Editing a nanobody against a DUF2087 domain protein

The target is a DUF2087 domain-containing protein from a Betaproteobacteria bacterium.

Target sequence: MNTLKRLLANGPLTGYPTRRADQNLLLRLAAGRFAARRSYTEAEVNEILRGWLATFCAPYGIDHVSMRRYLVDARLLARDTAGSTYRRAAPAQEVDADPAQVLAEIRRERAARKRQHAP

Starting nanobody, numbered sequentially along the chain: QVQLQESGGGTVQPGGSLKLSCSAAPEHFILLMNMGWFRQAPGQEREFVAGIKLNYDKTYYADSVKGRFTISRDNAMNAVYLQMNSVKAEDTAVYYCAASQYYPTSWTPETFDYWGQGTQVTVSS

In silico complex, binder last:
């Protein structure tokens, strides 16, 4: 079973995952929202994370400011010495997955099973 | 809201070169994850030419253009380029820049959110 499918099996996320493996997956996906070799302001990072989280999280599910801090703590984003710019800290491993598309797939699979069992 | 501006189209001789540009305002460009070029000749469907996943610097090409065309990006200019070399008559088309904010699973027109107005490339002998 796809790890991302398991994480989203109950629908949109309502909070930050509690399992370390799920946290690590989410942070790697979040890091993948930033272009290689590009610098970002804090406002730009916030806007990217806020928009991305909205595609697969319930309202008020995951705080994008907290996610930004987690990315820096995990050394997936690097903040410059002056604290004004961010960039991706290491080459991202390509994760060819989109949480919003996974949610849509889950919903389609459930709809197909209901049609097969309908009288 | 996101507006893509193409430039660089025109007339070129067979075997020649041309460079297309696609740009957006800085506040919009930073949100884009995938950008690409499609083309459409009269009476034909819009077809994929080249694409780039900006987060991985990974490029993709239609078989018909591999080895002749190169897609690249310039973060300082908030732009993506298509360098067209060794052009052929069959490259004559309107070229469209396309972009998406989210991670598409394919390089088909349906997976892109934003489109430029198109720029004509004509290869004539």
């Amino acid at each position: 079973m796809n790890t991302l499918k398991r994480l989203l099996a109950n629908g949109p996320l309502t909070g930050y995952p509690t399992r370390r493996a799920d946290q690590n997956l989410l942070l790697r996906l979040a890091a993948g929202r930033f272009a290689a070799r590009r610098s970002y302001t804090e406002a730009e990072v916030n806007e990217i994370l806020r928009g991305w989280l909205a595609t697969f999280c319930a309202p008020y599910g995951i705080d994008h400011v907290s996610m930004r801090r987690y990315l820096v703590d995990a050394r997936l984003l690097a903040r410059d010495t002056a604290g004004s710019t961010y960039r991706r800290a290491a080459p991202a491993q390509e994760v060819d997955a989109d949480p919003a598309q996974v949610l849509a797939e889950i919903r389609r699979e459930r709809a197909a099973r209901k049609r097969q069992h309908a009288p | 809201q996101v507006q893509l501006q193409e430039s660089g189209g025109g007339t070129v001789q067979p075997g020649g070169s041309l460079k297309l540009s696609c740009s957006a305002a800085p506040e919009h460009f930073i949100l884009l994850m995938n950008m690409g070029w499609f083309r459409q000749a009269p009476g034909q469907e819009r077809e994929f030419v080249a694409g780039i996943k900006l987060n991985y610097d990974k490029t993709y090409y239609a078989d018909s253009v591999k080895g002749r065309f190169t897609i690249s990006r310039d973060n300082a200019m908030n732009a993506v380029y298509l360098q067209m070399n060794s052009v052929k008559a069959e490259d004559t088309a309107v070229y469209y820049c396309a972009a998406s904010q989210y991670y598409p699973t394919s390089w088909t027109p349906e997976t892109f959110d934003y489109w430029g107005q198109g720029t004509q490339v004509t290869v004539s002998s």

All structures and changes in binding described here are computed, and none has been checked by experiment.

With the starting nanobody as the reference, what happens on changing its CDR1 residue Ile30 to Pro? Result: predicted binding is far weaker. Ile30 rests against the target's Arg38, Tyr40 and Glu44, whereas the proline design has no reliable placement. Proline may both cover that patch poorly and constrain the loop.

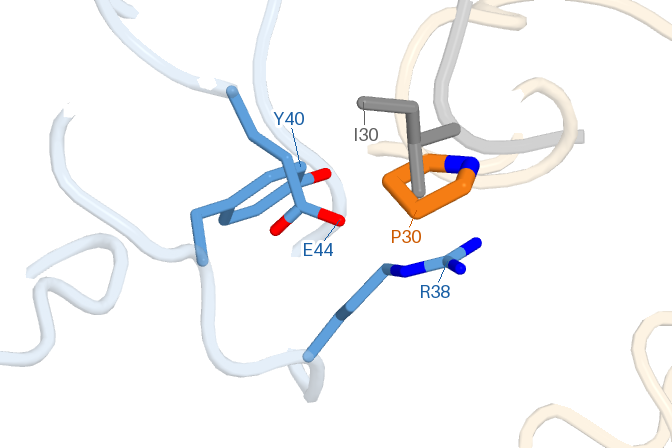
Ile30 to Pro beside Arg38, Tyr40 and Glu44, with the old side chain gray, the new one orange and target residues blue. The close-ups each come from a single predicted structure, whose polar contacts are dashed; the description keeps to bonds found in a majority of the models.

What about Leu31 to Tyr in CDR1, together with Tyr56 to His in CDR2? Result: the pair is predicted to be tolerated, with little change. Tyr31 keeps leucine's contact with target Ile48 and also reaches Glu47. His56 hydrogen-bonds to target Glu94 instead of the Val95 backbone, while the binder's Lys53 and Lys58 lose their salt bridges to Glu94. Gains and losses may cancel, and the reference stays.

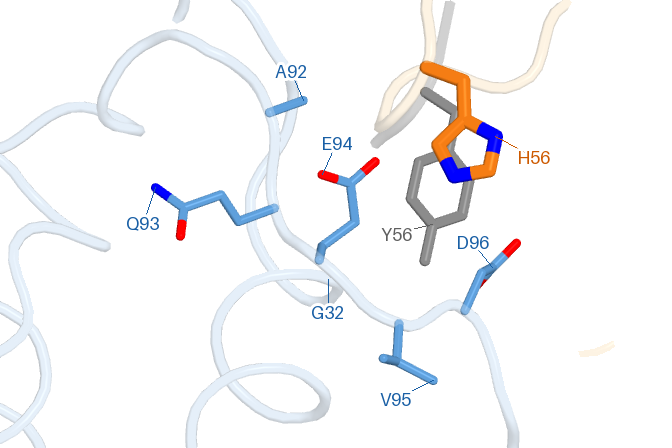
Tyr56 to His near target Glu94 and Val95.

How does Ile30 to Asp fare alongside Met33 to Leu, both in CDR1? Result: this design is much less likely to bind, by the model. No dependable pose emerges. Aspartate would replace a hydrophobic contact with a negative charge near target Glu44, a plausible problem, but Met33, which lies against target Arg33, changes too.

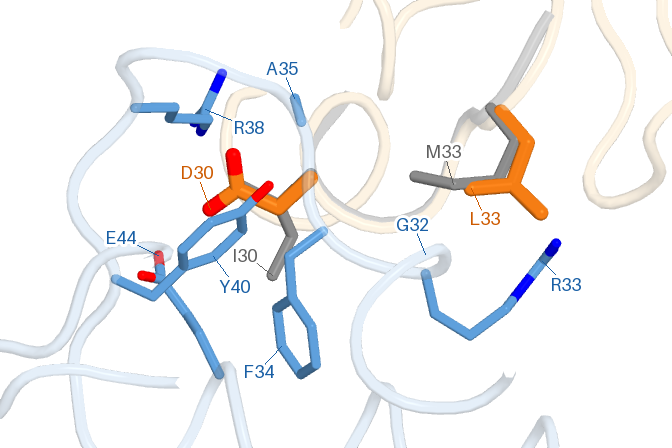
Ile30 to Asp and Met33 to Leu, laid onto the earlier pose, near target Arg33, Arg38, Tyr40 and Glu44.

Suppose CDR2 takes Asn55 to Gly and Asp57 to Ser? Result: predicted affinity decreases sharply. In the reference, Asn55 hydrogen-bonds to the backbone of target Gly32 and, through its own backbone, to Arg88, while Asp57 forms a salt bridge with Arg37. The edited complex is too uncertain to interpret, and either edit could be responsible.

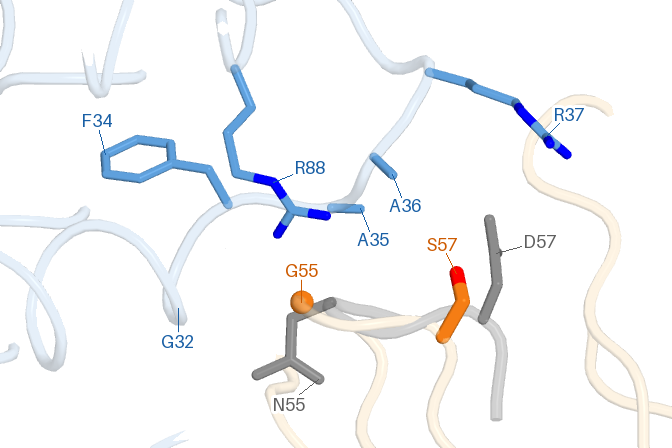
Asn55 to Gly and Asp57 to Ser near target Gly32, Arg37 and Arg88.

What follows from Leu31 to Thr with Asn55 to Tyr? Result: the pair is predicted to impair binding severely. The model cannot settle on a pose. Threonine offers less hydrophobic surface to target Ile48, and tyrosine may be too bulky beside Gly32, though their effects cannot be separated.

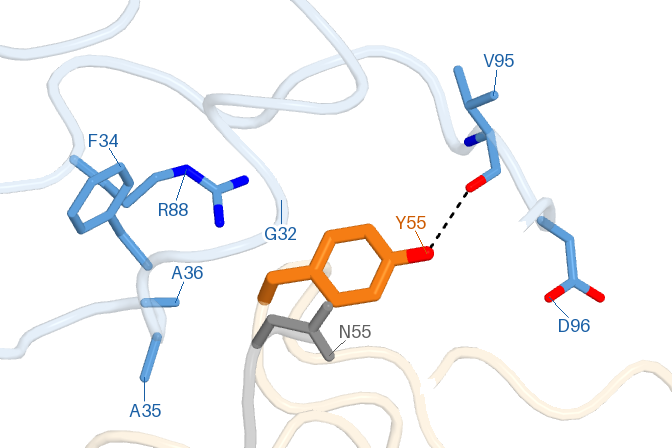
Asn55 to Tyr near target Gly32, Phe34 and Arg88.

And Asn55 to Glu alone? Result: this edit is predicted to be highly damaging. Again there is no trustworthy pose. Glutamate is longer than asparagine and charged, so it probably sits badly against the backbone carbonyl of target Gly32.

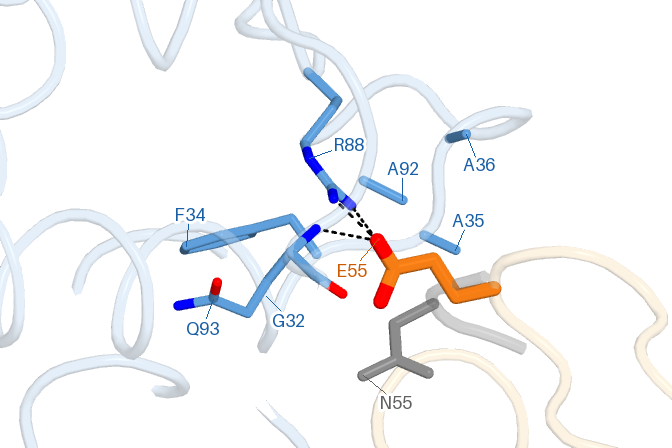
Asn55 to Glu near target Gly32, Ala35 and Arg88.

Where do Asn55 to Pro and Tyr56 to Thr lead? Result: predicted binding weakens greatly. The nanobody's position becomes uncertain. Proline lacks a backbone NH and restricts the loop, while threonine removes the ring that lay against target Glu94. Either might matter.

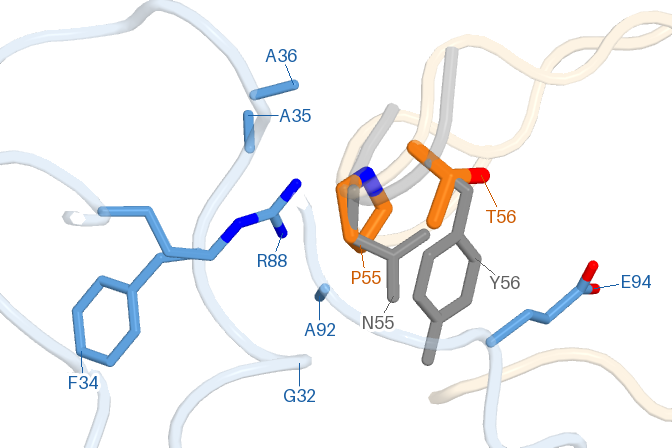
Asn55 to Pro and Tyr56 to Thr, laid onto the earlier pose, near target Gly32, Arg88 and Glu94.

What does Asn55 to Val do? Result: predicted affinity is essentially unchanged. Valine gives up asparagine's hydrogen bonds to target Gly32 and Arg88 and simply nestles against Gly32. Those bonds therefore seem dispensable, and a compact, uncharged side chain that fills the space may be what counts. The starting nanobody remains the reference.

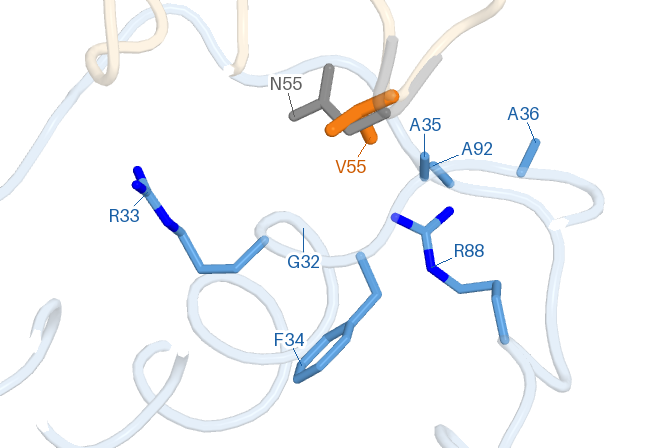
Asn55 to Val near target Gly32 and Arg88.

What comes of Leu31 to Asn combined with Asp113 to Ala in CDR3? Result: the design is more likely to bind, by the model. Asn31 only grazes target Arg33 and Ile48, and position 113 has no lasting target contact before or after. The binder's Tyr102 gains contact with target Gln101, but other contacts lapse, so the cause is unclear. Both edits enter the reference.

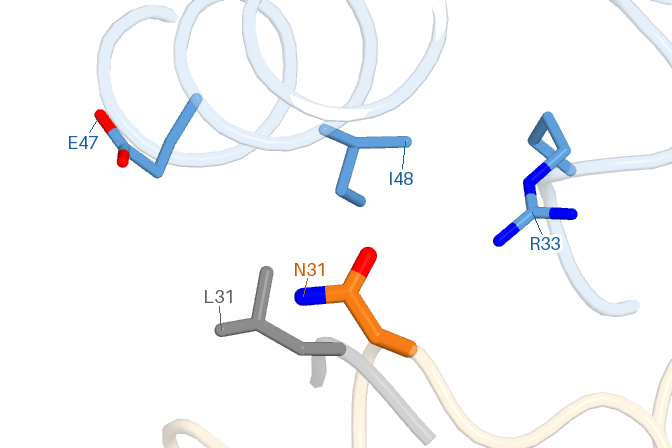
Leu31 to Asn near target Arg33 and Ile48.

On this new reference, what is the effect of Met33 to Glu? Result: the edit is predicted to be tolerated, without a clear gain. Glutamate still lies along target Arg33 and adds a salt bridge to it. However, the binder's Gln101 loses its backbone hydrogen bond to that arginine, and Tyr56 its bond to target Val95, perhaps offsetting the new pairing. Methionine stays.

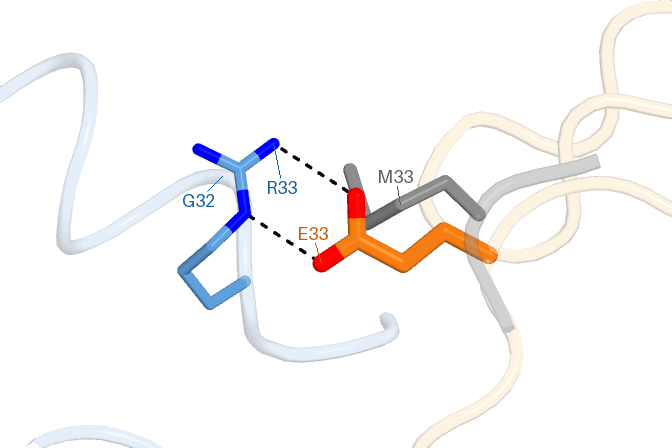
Met33 to Glu beside target Gly32 and Arg33.

How about Met33 to Leu by itself? Result: predicted affinity increases. Leucine also leans on target Arg33, and its less flexible side chain may seat the neighboring loop differently. Binder Leu54 gains a backbone hydrogen bond with target Ala36 and Lys53 a salt bridge with Asp96, although Asn55 loses contacts along target Arg33 to Ala35. Leu33 is kept, and its showing points to Asp30 as the likely trouble in the earlier pair.

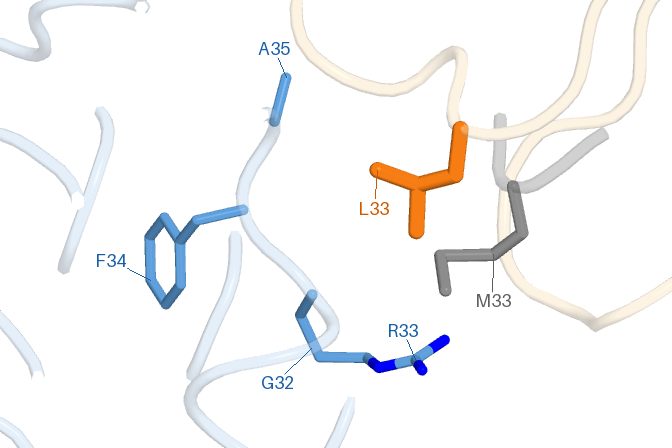
Met33 to Leu near target Arg33, Phe34 and Ala35.

What happens with Pro104 to Ile in CDR3? Result: the edit is predicted to be advantageous. Neither residue touches the target consistently, so the effect is probably indirect, perhaps through loop shape. Binder Gln101 gains a backbone hydrogen bond to target Arg33 and framework Asn75 settles against Arg38, while Lys53 loses its bridge to Asp96. Ile104 joins the reference.

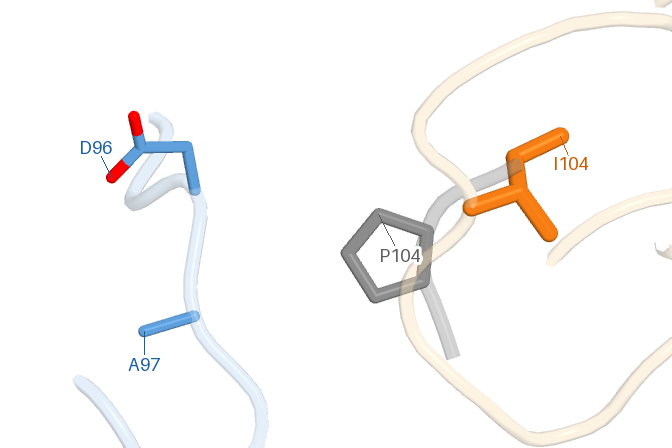
Pro104 to Ile, shown with target Asp96 and Ala97.

Next door, how does Tyr103 to Trp behave? Result: predicted binding is weaker. Tyrosine contacts target Asp96, whereas tryptophan spreads across Glu94, Asp96 and Asp98. A larger hydrophobic ring may be a poor match for this acidic loop despite touching more of it. Tyrosine is retained.

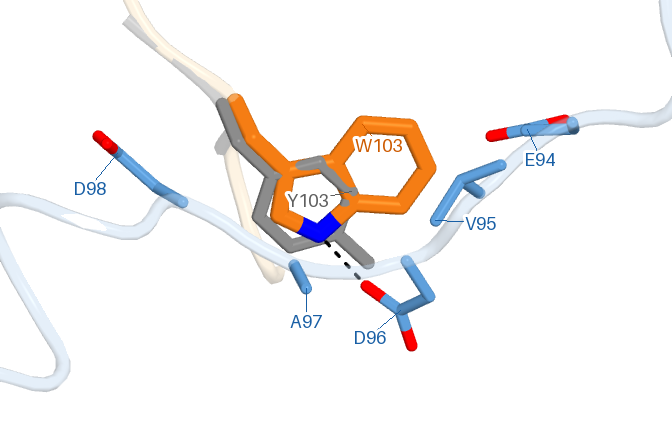
Tyr103 to Trp near target Glu94, Asp96 and Asp98.

What if Asn31 to Leu, restoring the original residue, accompanies Tyr56 to Leu? Result: the pair is predicted to improve binding. Position 31 just brushes target Ile48 either way. Leu56 trades tyrosine's contacts with target Glu94 and Val95 for Ala92, a natural partner for an aliphatic side chain, and binder Leu33 now reaches target Phe34. Neither edit can be credited alone, and both are carried forward.

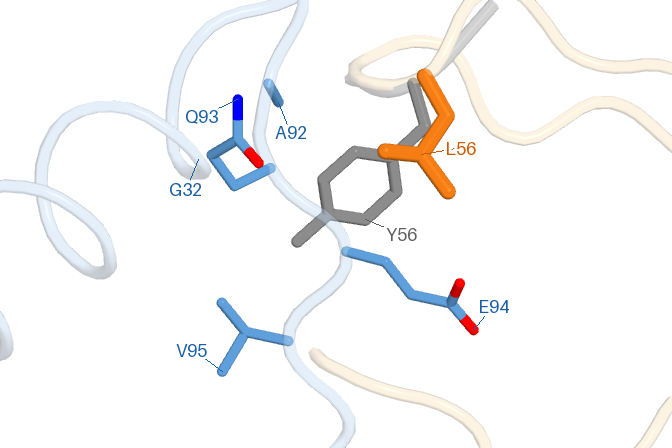
Tyr56 to Leu near target Ala92, Glu94 and Val95.

What does Asp57 to Ser do on its own? Result: predicted affinity falls steeply. Aspartate lies against target Ala36 and forms a salt bridge with Arg37, while serine manages only a hydrogen bond to Arg37. A neutral polar group apparently cannot replace the charge, so Asp57 stays.

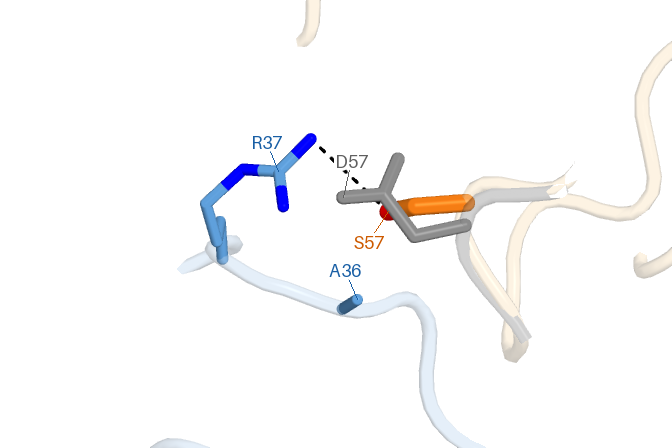
Asp57 to Ser beside target Ala36 and Arg37.

And Asp57 to Gly? Result: the design is far less likely to bind, by the model. No convincing pose is found. Glycine leaves no side chain to meet target Arg37 and may also loosen the loop. The reference is unchanged.

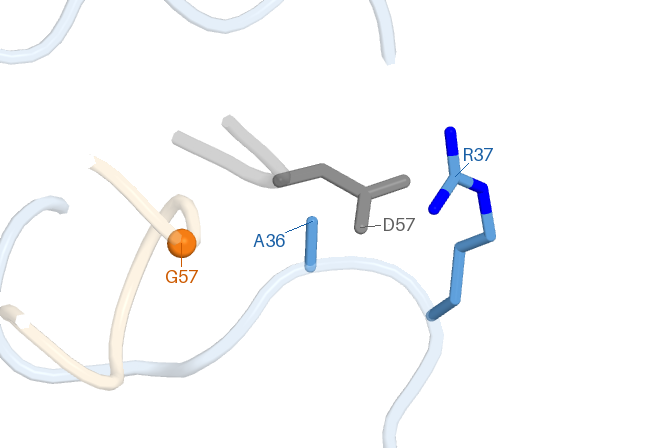
Asp57 to Gly beside target Ala36 and Arg37.

The best design overall carries Met33 to Leu, Tyr56 to Leu, Pro104 to Ile and Asp113 to Ala. Its predicted binding is far stronger than that of the starting nanobody, and its interface is modelled with confidence.

Its sequence: QVQLQESGGGTVQPGGSLKLSCSAAPEHFILLLNMGWFRQAPGQEREFVAGIKLNLDKTYYADSVKGRFTISRDNAMNAVYLQMNSVKAEDTAVYYCAASQYYITSWTPETFAYWGQGTQVTVSS

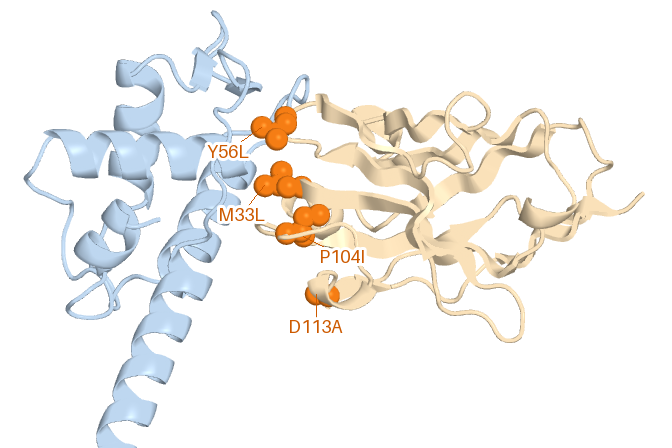
The whole final complex, with the target pale blue, the binder pale orange and side chains that differ from the start as orange spheres.

So what does this target want? The predictions favor a binder that grips the target stretch from Gly32 to Arg38. That means a negative charge at binder position 57 for Arg37, a compact neutral residue such as Asn or Val at 55 beside Gly32, and aliphatic side chains at 30, against Arg38 and Glu44, and at 33, against Arg33 through Ala35. Hydrogen bonds from the Leu54 backbone and framework Arg73, Asn75 and Asn78 hold target Ala36 through Arg38, though these binder positions go untested.

Around that core, the favored design sets Leu56 on target Ala92, Tyr102 on Trp52 and Tyr103 on Asp96 and Ala97. Ile104 seems to help indirectly, and position 31 appears fairly permissive. The predictions argue against Pro and probably Asp at 30, Glu at 55, Ser or Gly at 57 and Trp at 103. Gly, Tyr and Pro at 55 are also suspect, although each appears only alongside another edit.